Scientist: The target is a bacterial secretion system C-terminal sorting domain-containing protein: MPSLFKSGQNYPNPFNPSTKIQYRIPNSGYVTLKIYDVLGEEVAALVNKEQAPGTYEINFNASNLTSGIYFYQLKSGNNIQVKKMMLLK

The starting design is an 83-residue minibinder: GVRDLIREAERHAREMIRQLPIVLAAENENLKALGILFYNGAMTHLRRAEEAAARGDLEAARENAEGAERQYRKYQKTLAEIQ

Co-folded model of the target and the binder:
Amino acid sequence: MPSLFKSGQNYPNPFNPSTKIQYRIPNSGYVTLKIYDVLGEEVAALVNKEQAPGTYEINFNASNLTSGIYFYQLKSGNNIQVKKMMLLK
Amino acid sequence: GVRDLIREAERHAREMIRQLPIVLAAENENLKALGILFYNGAMTHLRRAEEAAARGDLEAARENAEGAERQYRKYQKTLAEIQ
């Protein structure tokens, strides 16, 4: 059976300055993982490429960002997941 | 000029407000969250643009008017995915 398209909460959360985002891709496809601030501005693009099925873990280093709430958006085809994360420096 | 950019952002803000019930009723929680994010971002950018223009900071006014437009475009794309 194929794995579900899924991402869990980043860990640690809150984080300083690094956190890990784990996700699963059930089918090959083009994957994006973007980070937005509270203004909706894209502050990072952690994944922007074709990926095979599998489980992935990405480090996000926010040392150059200010403390606050951020969002990550994982997208592959029509599948999308959005999670809130908190940077506390 | 910058006054035209702010006027456009104000028009788009009124449209986003009119459309907000569609976002809030979305069944897909992820699309709803994105719609709310871009809505809040656009409104904050617009307020900052108006404040900057009032104090004569045309560079900040332009940057924020353009920021509001970026959020408006993403908001419209999100609405299209909801509908």

How does it sit?

Colleague: Its second helix lies across the target's strands and reaches the loop from target Asp37 to Glu42. Its third helix adds polar contacts with that loop and target Lys75. Structures and outcomes here are computed, with each effect judged from a predicted interface and nothing measured in a lab.

Scientist: The first trial changes binder histidine 45 to arginine and glycine 67 to tyrosine. His45 touches target Leu39 and hydrogen-bonds to Glu41, which Gly67 grazes. Is binding enhanced?

Colleague: No, predicted binding is greatly diminished, with no reliable pose. Two larger side chains may crowd the loop.

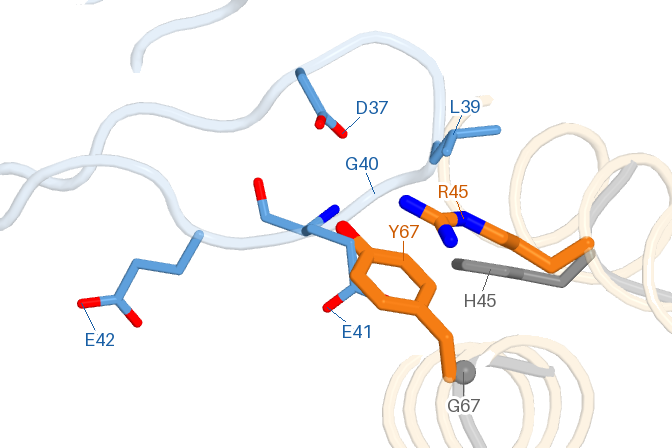
Histidine 45 to arginine and glycine 67 to tyrosine, overlaid on the earlier pose near target Leu39 and Glu41, with old side chains gray, new ones orange and target residues blue. The close-ups each come from a single predicted structure, whose polar contacts are dashed; the text counts only contacts that most of the models share.

Scientist: Binder Gln71 touches target Gly40 and hydrogen-bonds to Glu41. Does glutamine 71 to leucine make a weaker or stronger partner?

Colleague: Much weaker, the prediction suggests. Leucine touches both but cannot hydrogen-bond, and binder Lys74 loses its bond to target Gly40. This spot seems to need a polar group.

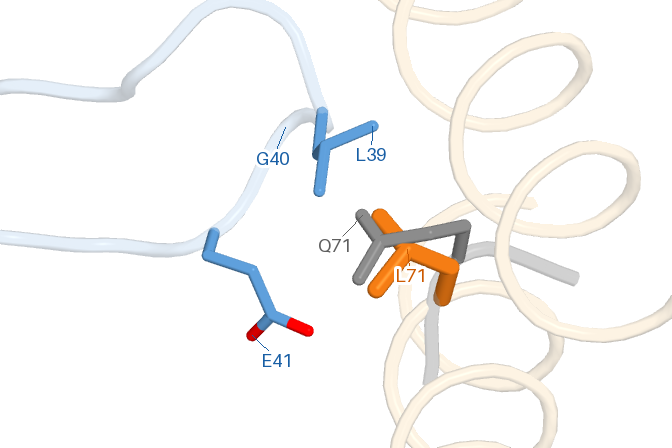
Glutamine 71 to leucine beside target Leu39, Gly40 and Glu41.

Scientist: Next come asparagine 30 to serine, glycine 41 to alanine and glycine 67 to alanine. Asn30 hydrogen-bonds to the backbone of target Ile80 and Val82, while the glycines skim the target loop. Is binding preserved?

Colleague: No, it's predicted to fall. Ser30 keeps only the Val82 bond, Ala41 meets target Leu39, and binder His45 loses its hydrogen bond. The added methyl groups may nudge the loop, but no mutation is isolated.

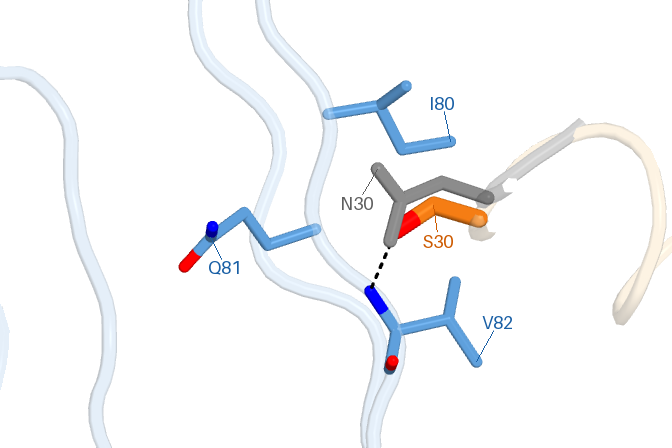
Asparagine 30 to serine beside target Ile80, Gln81 and Val82.

Scientist: Binder Leu37 nestles among target Tyr36, Val38, Gly40 and Phe71, and Lys74 bonds to Gly40's backbone. Leucine 37 to threonine with lysine 74 to glutamine: keep, cut, or indifferent?

Colleague: Cut; modelled binding worsens sharply, and the placement is uncertain. Threonine probably underfills that hydrophobic patch, and glutamine lacks lysine's reach and charge.

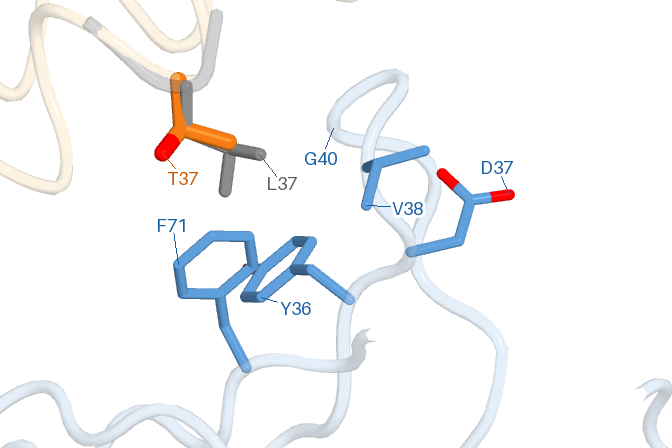
Leucine 37 to threonine near target Tyr36, Val38, Gly40 and Phe71.

Scientist: Binder Gly41 brushes target Val38 and Leu39, with Lys74 bonded to target Gly40. True or false: glycine 41 to leucine with lysine 74 to arginine would cost binding.

Colleague: True, much is predicted to be lost, and no dependable pose emerges. Arginine keeps the charge, so bulk at either position is a plausible cause.

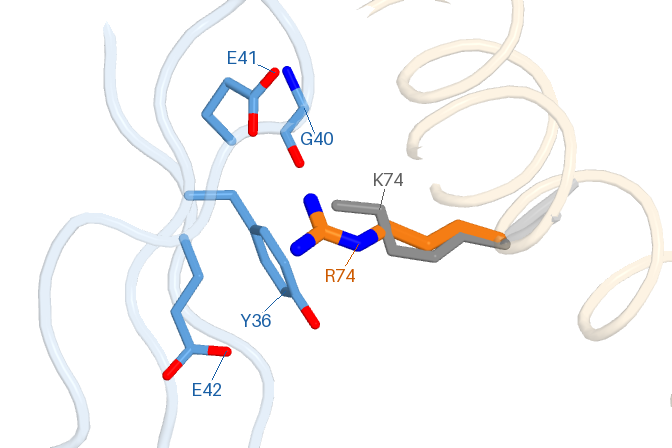
Lysine 74 to arginine, overlaid on the earlier pose near target Gly40 and Glu41.

Scientist: Take leucine 31 to phenylalanine, leucine 34 to asparagine and arginine 70 to histidine. Both leucines touch target Ile80, Leu34 also meets Val82, and Arg70 salt-bridges to target Glu41. Is this worse than the best design so far?

Colleague: Yes, far worse in prediction, with no settled docking. It probably disrupts both hydrophobic packing and a charge pair.

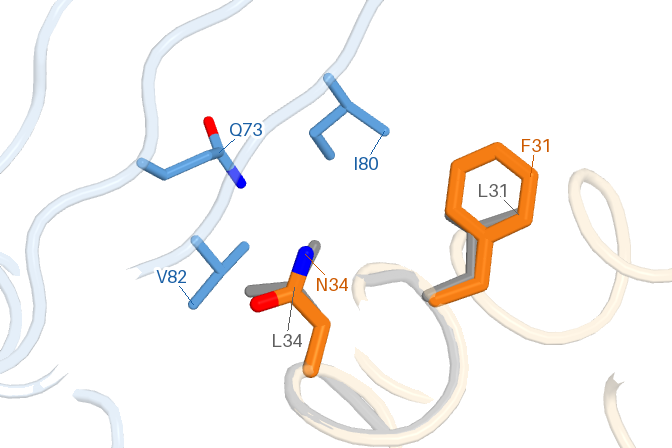
Leucine 34 to asparagine and leucine 31 to phenylalanine, overlaid on the earlier pose near target Ile80 and Val82.

Scientist: Binder Ala33 hardly reaches target Val82, and His45 contacts target Leu39 and Glu41. Do alanine 33 to leucine and histidine 45 to tyrosine enhance binding?

Colleague: Yes, predicted binding is enhanced, and both carry forward. Leu33 rests against target Phe71 and Val82. Tyr45 retains the Leu39 contact and Glu41 hydrogen bond while also lying against Glu41. Either or both may help by burying more surface.

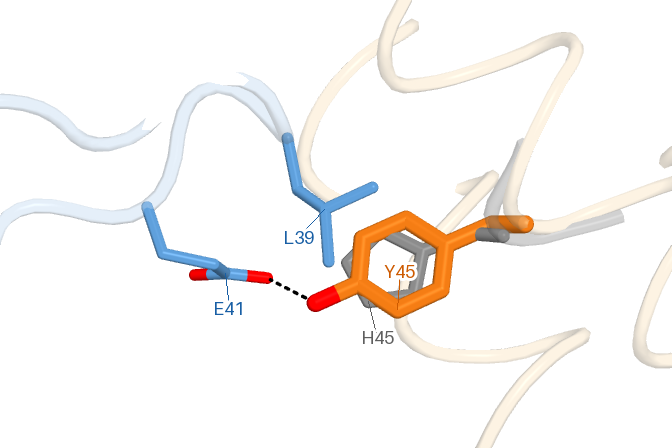
Histidine 45 to tyrosine beside target Leu39 and Glu41.

Scientist: Binder Glu50 has no lasting target contact. Weaker or stronger with glutamate 50 to arginine?

Colleague: Stronger, by prediction, so it stays. Arg50 makes no lasting contact either, leaving the gain unexplained.

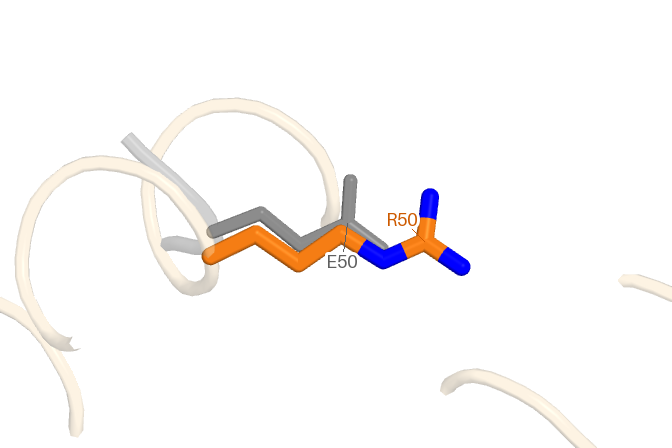
Glutamate 50 to arginine, with no target residue close enough to draw.

Scientist: Binder Asn30 bonds to the target backbone, and Leu34 now touches target Gln73 and Val82. Is binding preserved with asparagine 30 to phenylalanine and leucine 34 to valine?

Colleague: No, it's predicted to drop steeply, leaving the pose in doubt. Phenylalanine cannot make those hydrogen bonds, and valine may be too short.

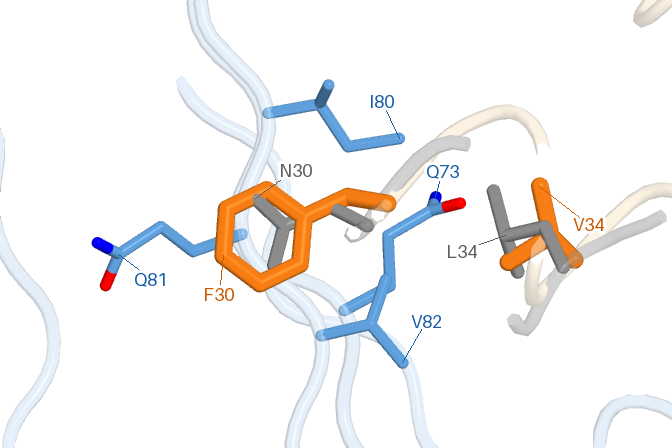
Asparagine 30 to phenylalanine and leucine 34 to valine near target Gln73, Ile80 and Val82.

Scientist: Give me a call on glycine 1 to serine, histidine 12 to leucine and leucine 20 to tyrosine, none of which steadily touches the target.

Colleague: Keep all three; predicted binding improves. They remain off the interface, so contacts don't explain it.

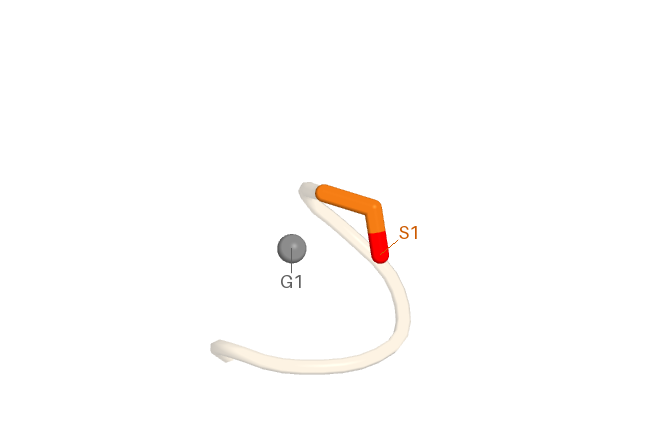
Glycine 1 to serine, with no target residue within drawing range.

Scientist: Binder Leu31 touches target Ile80, Phe38 touches target Tyr36 and Gly40, and Arg48 now touches target Leu39. True or false: leucine 31 to tyrosine, phenylalanine 38 to arginine and arginine 48 to alanine would cost binding.

Colleague: True, the predicted loss is large. Tyr31 still meets Ile80, but Arg38 trades its packing for a bond to Gly40's backbone, and Ala48 loses contact. Binder Leu34, Leu37 and Glu81 shed contacts too, suggesting a broadly loosened interface.

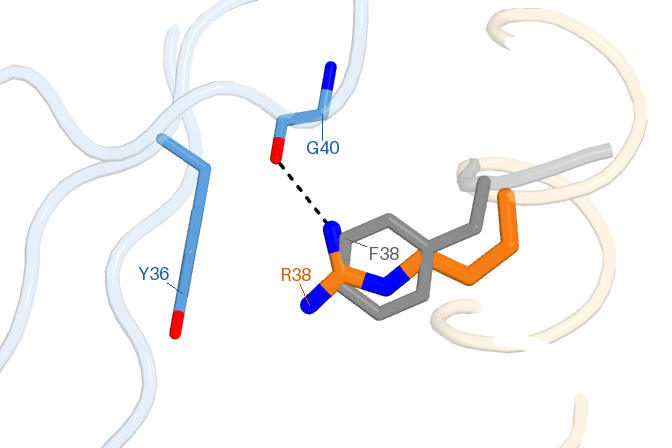
Phenylalanine 38 to arginine beside target Tyr36 and Gly40.

Scientist: Binder Leu34 sits against target Val82. Is leucine 34 to tyrosine worse than the best design so far?

Colleague: Yes, predicted to be much worse, with no trustworthy placement. The ring is probably too large for the space against the strands.

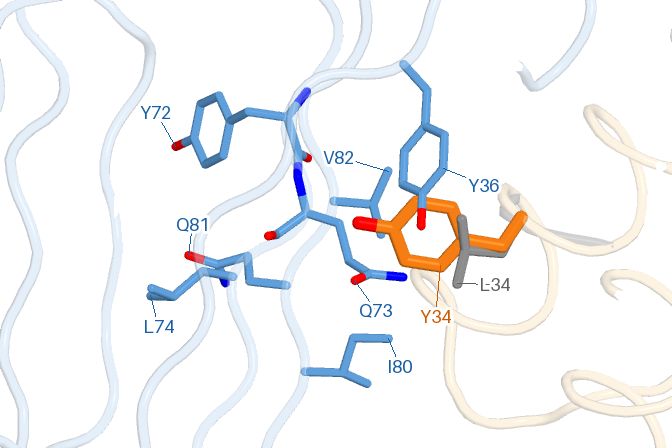
Leucine 34 to tyrosine, overlaid on the earlier pose near target Tyr36, Gln73, Ile80 and Val82.

Scientist: Binder Ile17 lies off the interface, and Asn30 bonds to target Ile80 and Val82. Is binding enhanced by isoleucine 17 to threonine with asparagine 30 to aspartate?

Colleague: No, it's essentially unaltered in prediction, and neither is adopted. Thr17 stays clear. Asp30, similar in shape to asparagine, keeps the packing and the Val82 bond, so the Ile80 bond may be dispensable.

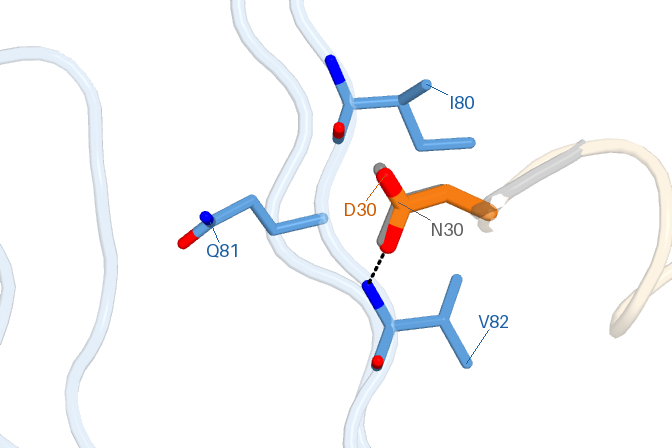
Asparagine 30 to aspartate beside target Ile80, Gln81 and Val82.

Scientist: Back to binder Leu34, against target Val82. Does leucine 34 to isoleucine make a weaker or stronger partner?

Colleague: Apparently neither, as modelled, so leucine stays. Isoleucine touches target Val82 and Tyr36. An aliphatic side chain of this size seems to fit.

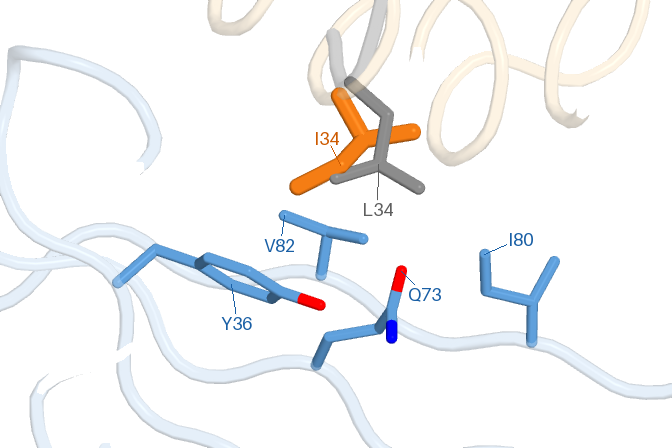
Leucine 34 to isoleucine near target Tyr36 and Val82.

Scientist: Binder Glu81 salt-bridges to target Lys75. Is binding preserved with glutamate 81 to tyrosine?

Colleague: No, predicted binding is greatly reduced. Tyrosine hydrogen-bonds to Lys75 and leans on it and target Ile80, but those contacts apparently cannot replace the charge pair.

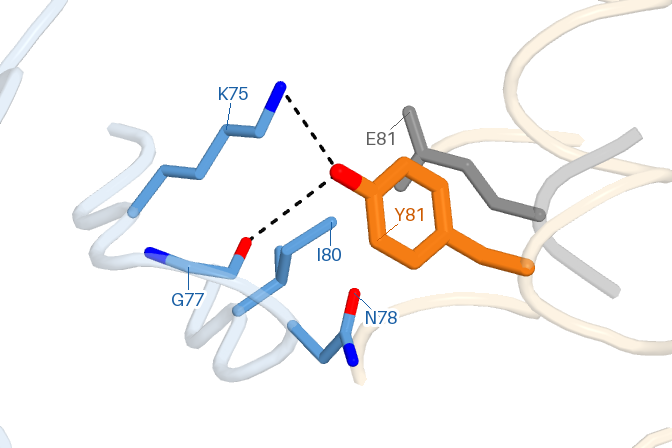
Glutamate 81 to tyrosine near target Lys75 and Ile80.

Scientist: Binder Leu34 meets target Val82, Leu37 fills the patch by target Tyr36 and Phe71, and Tyr45 bonds to target Glu41. Your call on leucine 34 to asparagine, leucine 37 to tyrosine and tyrosine 45 to phenylalanine?

Colleague: Cut; predicted binding worsens severely, without a credible pose. Polarity at 34, bulk at 37 or the missing hydroxyl at 45 could each contribute.

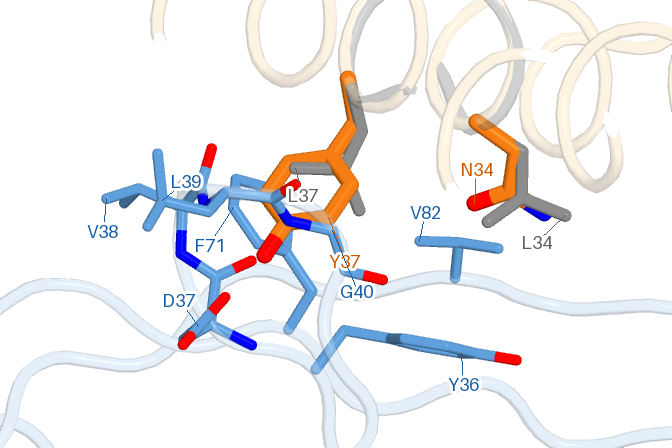
Leucine 37 to tyrosine and leucine 34 to asparagine, overlaid on the earlier pose near target Tyr36, Phe71 and Val82.

Scientist: Binder Leu37 occupies that same patch, and Lys74 bonds to target Gly40. True or false: leucine 37 to valine with lysine 74 to histidine would cost binding.

Colleague: True, heavily so in the prediction. Val37 retains only target Phe71, and His74 just grazes Gly40. Both look too short, though their effects can't be separated.

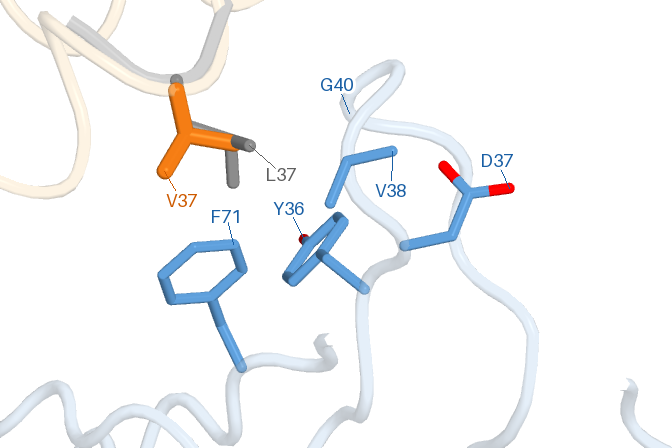
Leucine 37 to valine near target Tyr36, Val38, Gly40 and Phe71.

Scientist: Binder Leu31 rests on target Ile80, and Lys74 reaches target Gly40. Is leucine 31 to asparagine with lysine 74 to serine worse than the best design so far?

Colleague: Yes, its predicted binding is far worse. Asn31 scarcely meets Ile80, and Ser74 loses steady contact, probably weakening the hold on both strand and loop.

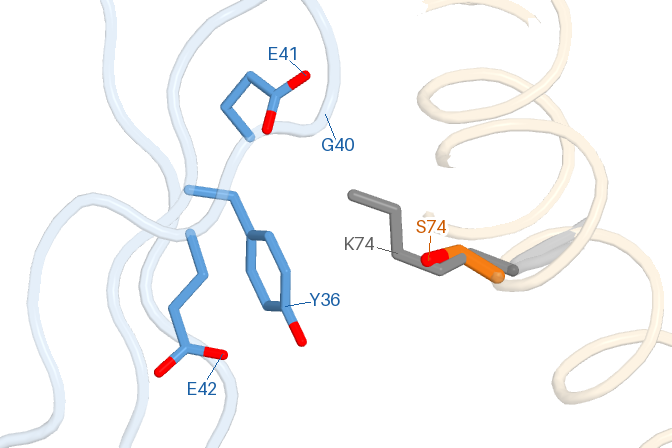
Lysine 74 to serine near target Tyr36 and Gly40.

Scientist: Which design is best overall?

Colleague: The one carrying Ser1, Leu12, Tyr20, Leu33, Tyr45 and Arg50. Its interface is confidently modelled, and its predicted binding is far better than the start's: SVRDLIREAERLAREMIRQYPIVLAAENENLKLLGILFYNGAMTYLRRAREAAARGDLEAARENAEGAERQYRKYQKTLAEIQ

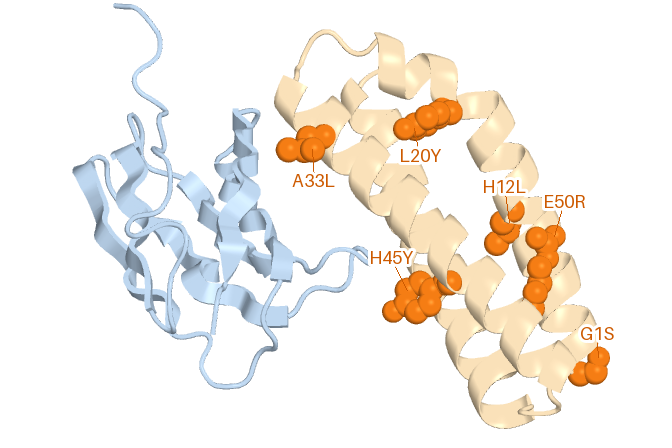
The final complex, with the target pale blue, the binder pale orange and side chains that differ from the start as orange spheres.

Scientist: What does this target want from a binder?

Colleague: The predictions favor a hydrophobic face over target Tyr36, Phe71, Ile80 and Val82: binder leucines at 31, 33 and 37, leucine or isoleucine at 34, and Phe38. Binder Asn30, or perhaps aspartate, bonds to the strand's backbone. The target loop around Gly40 and Glu41 suits binder Tyr45, Arg70, Gln71 and Lys74, while target Lys75 pairs with binder Glu81.

They argue against tyrosine at 34, leucine at 71 and losing the charge at 81. Enlarging the binder's glycines at 41 and 67, shortening Leu37 and replacing Lys74 also look unfavorable, though that evidence comes only from combined mutations.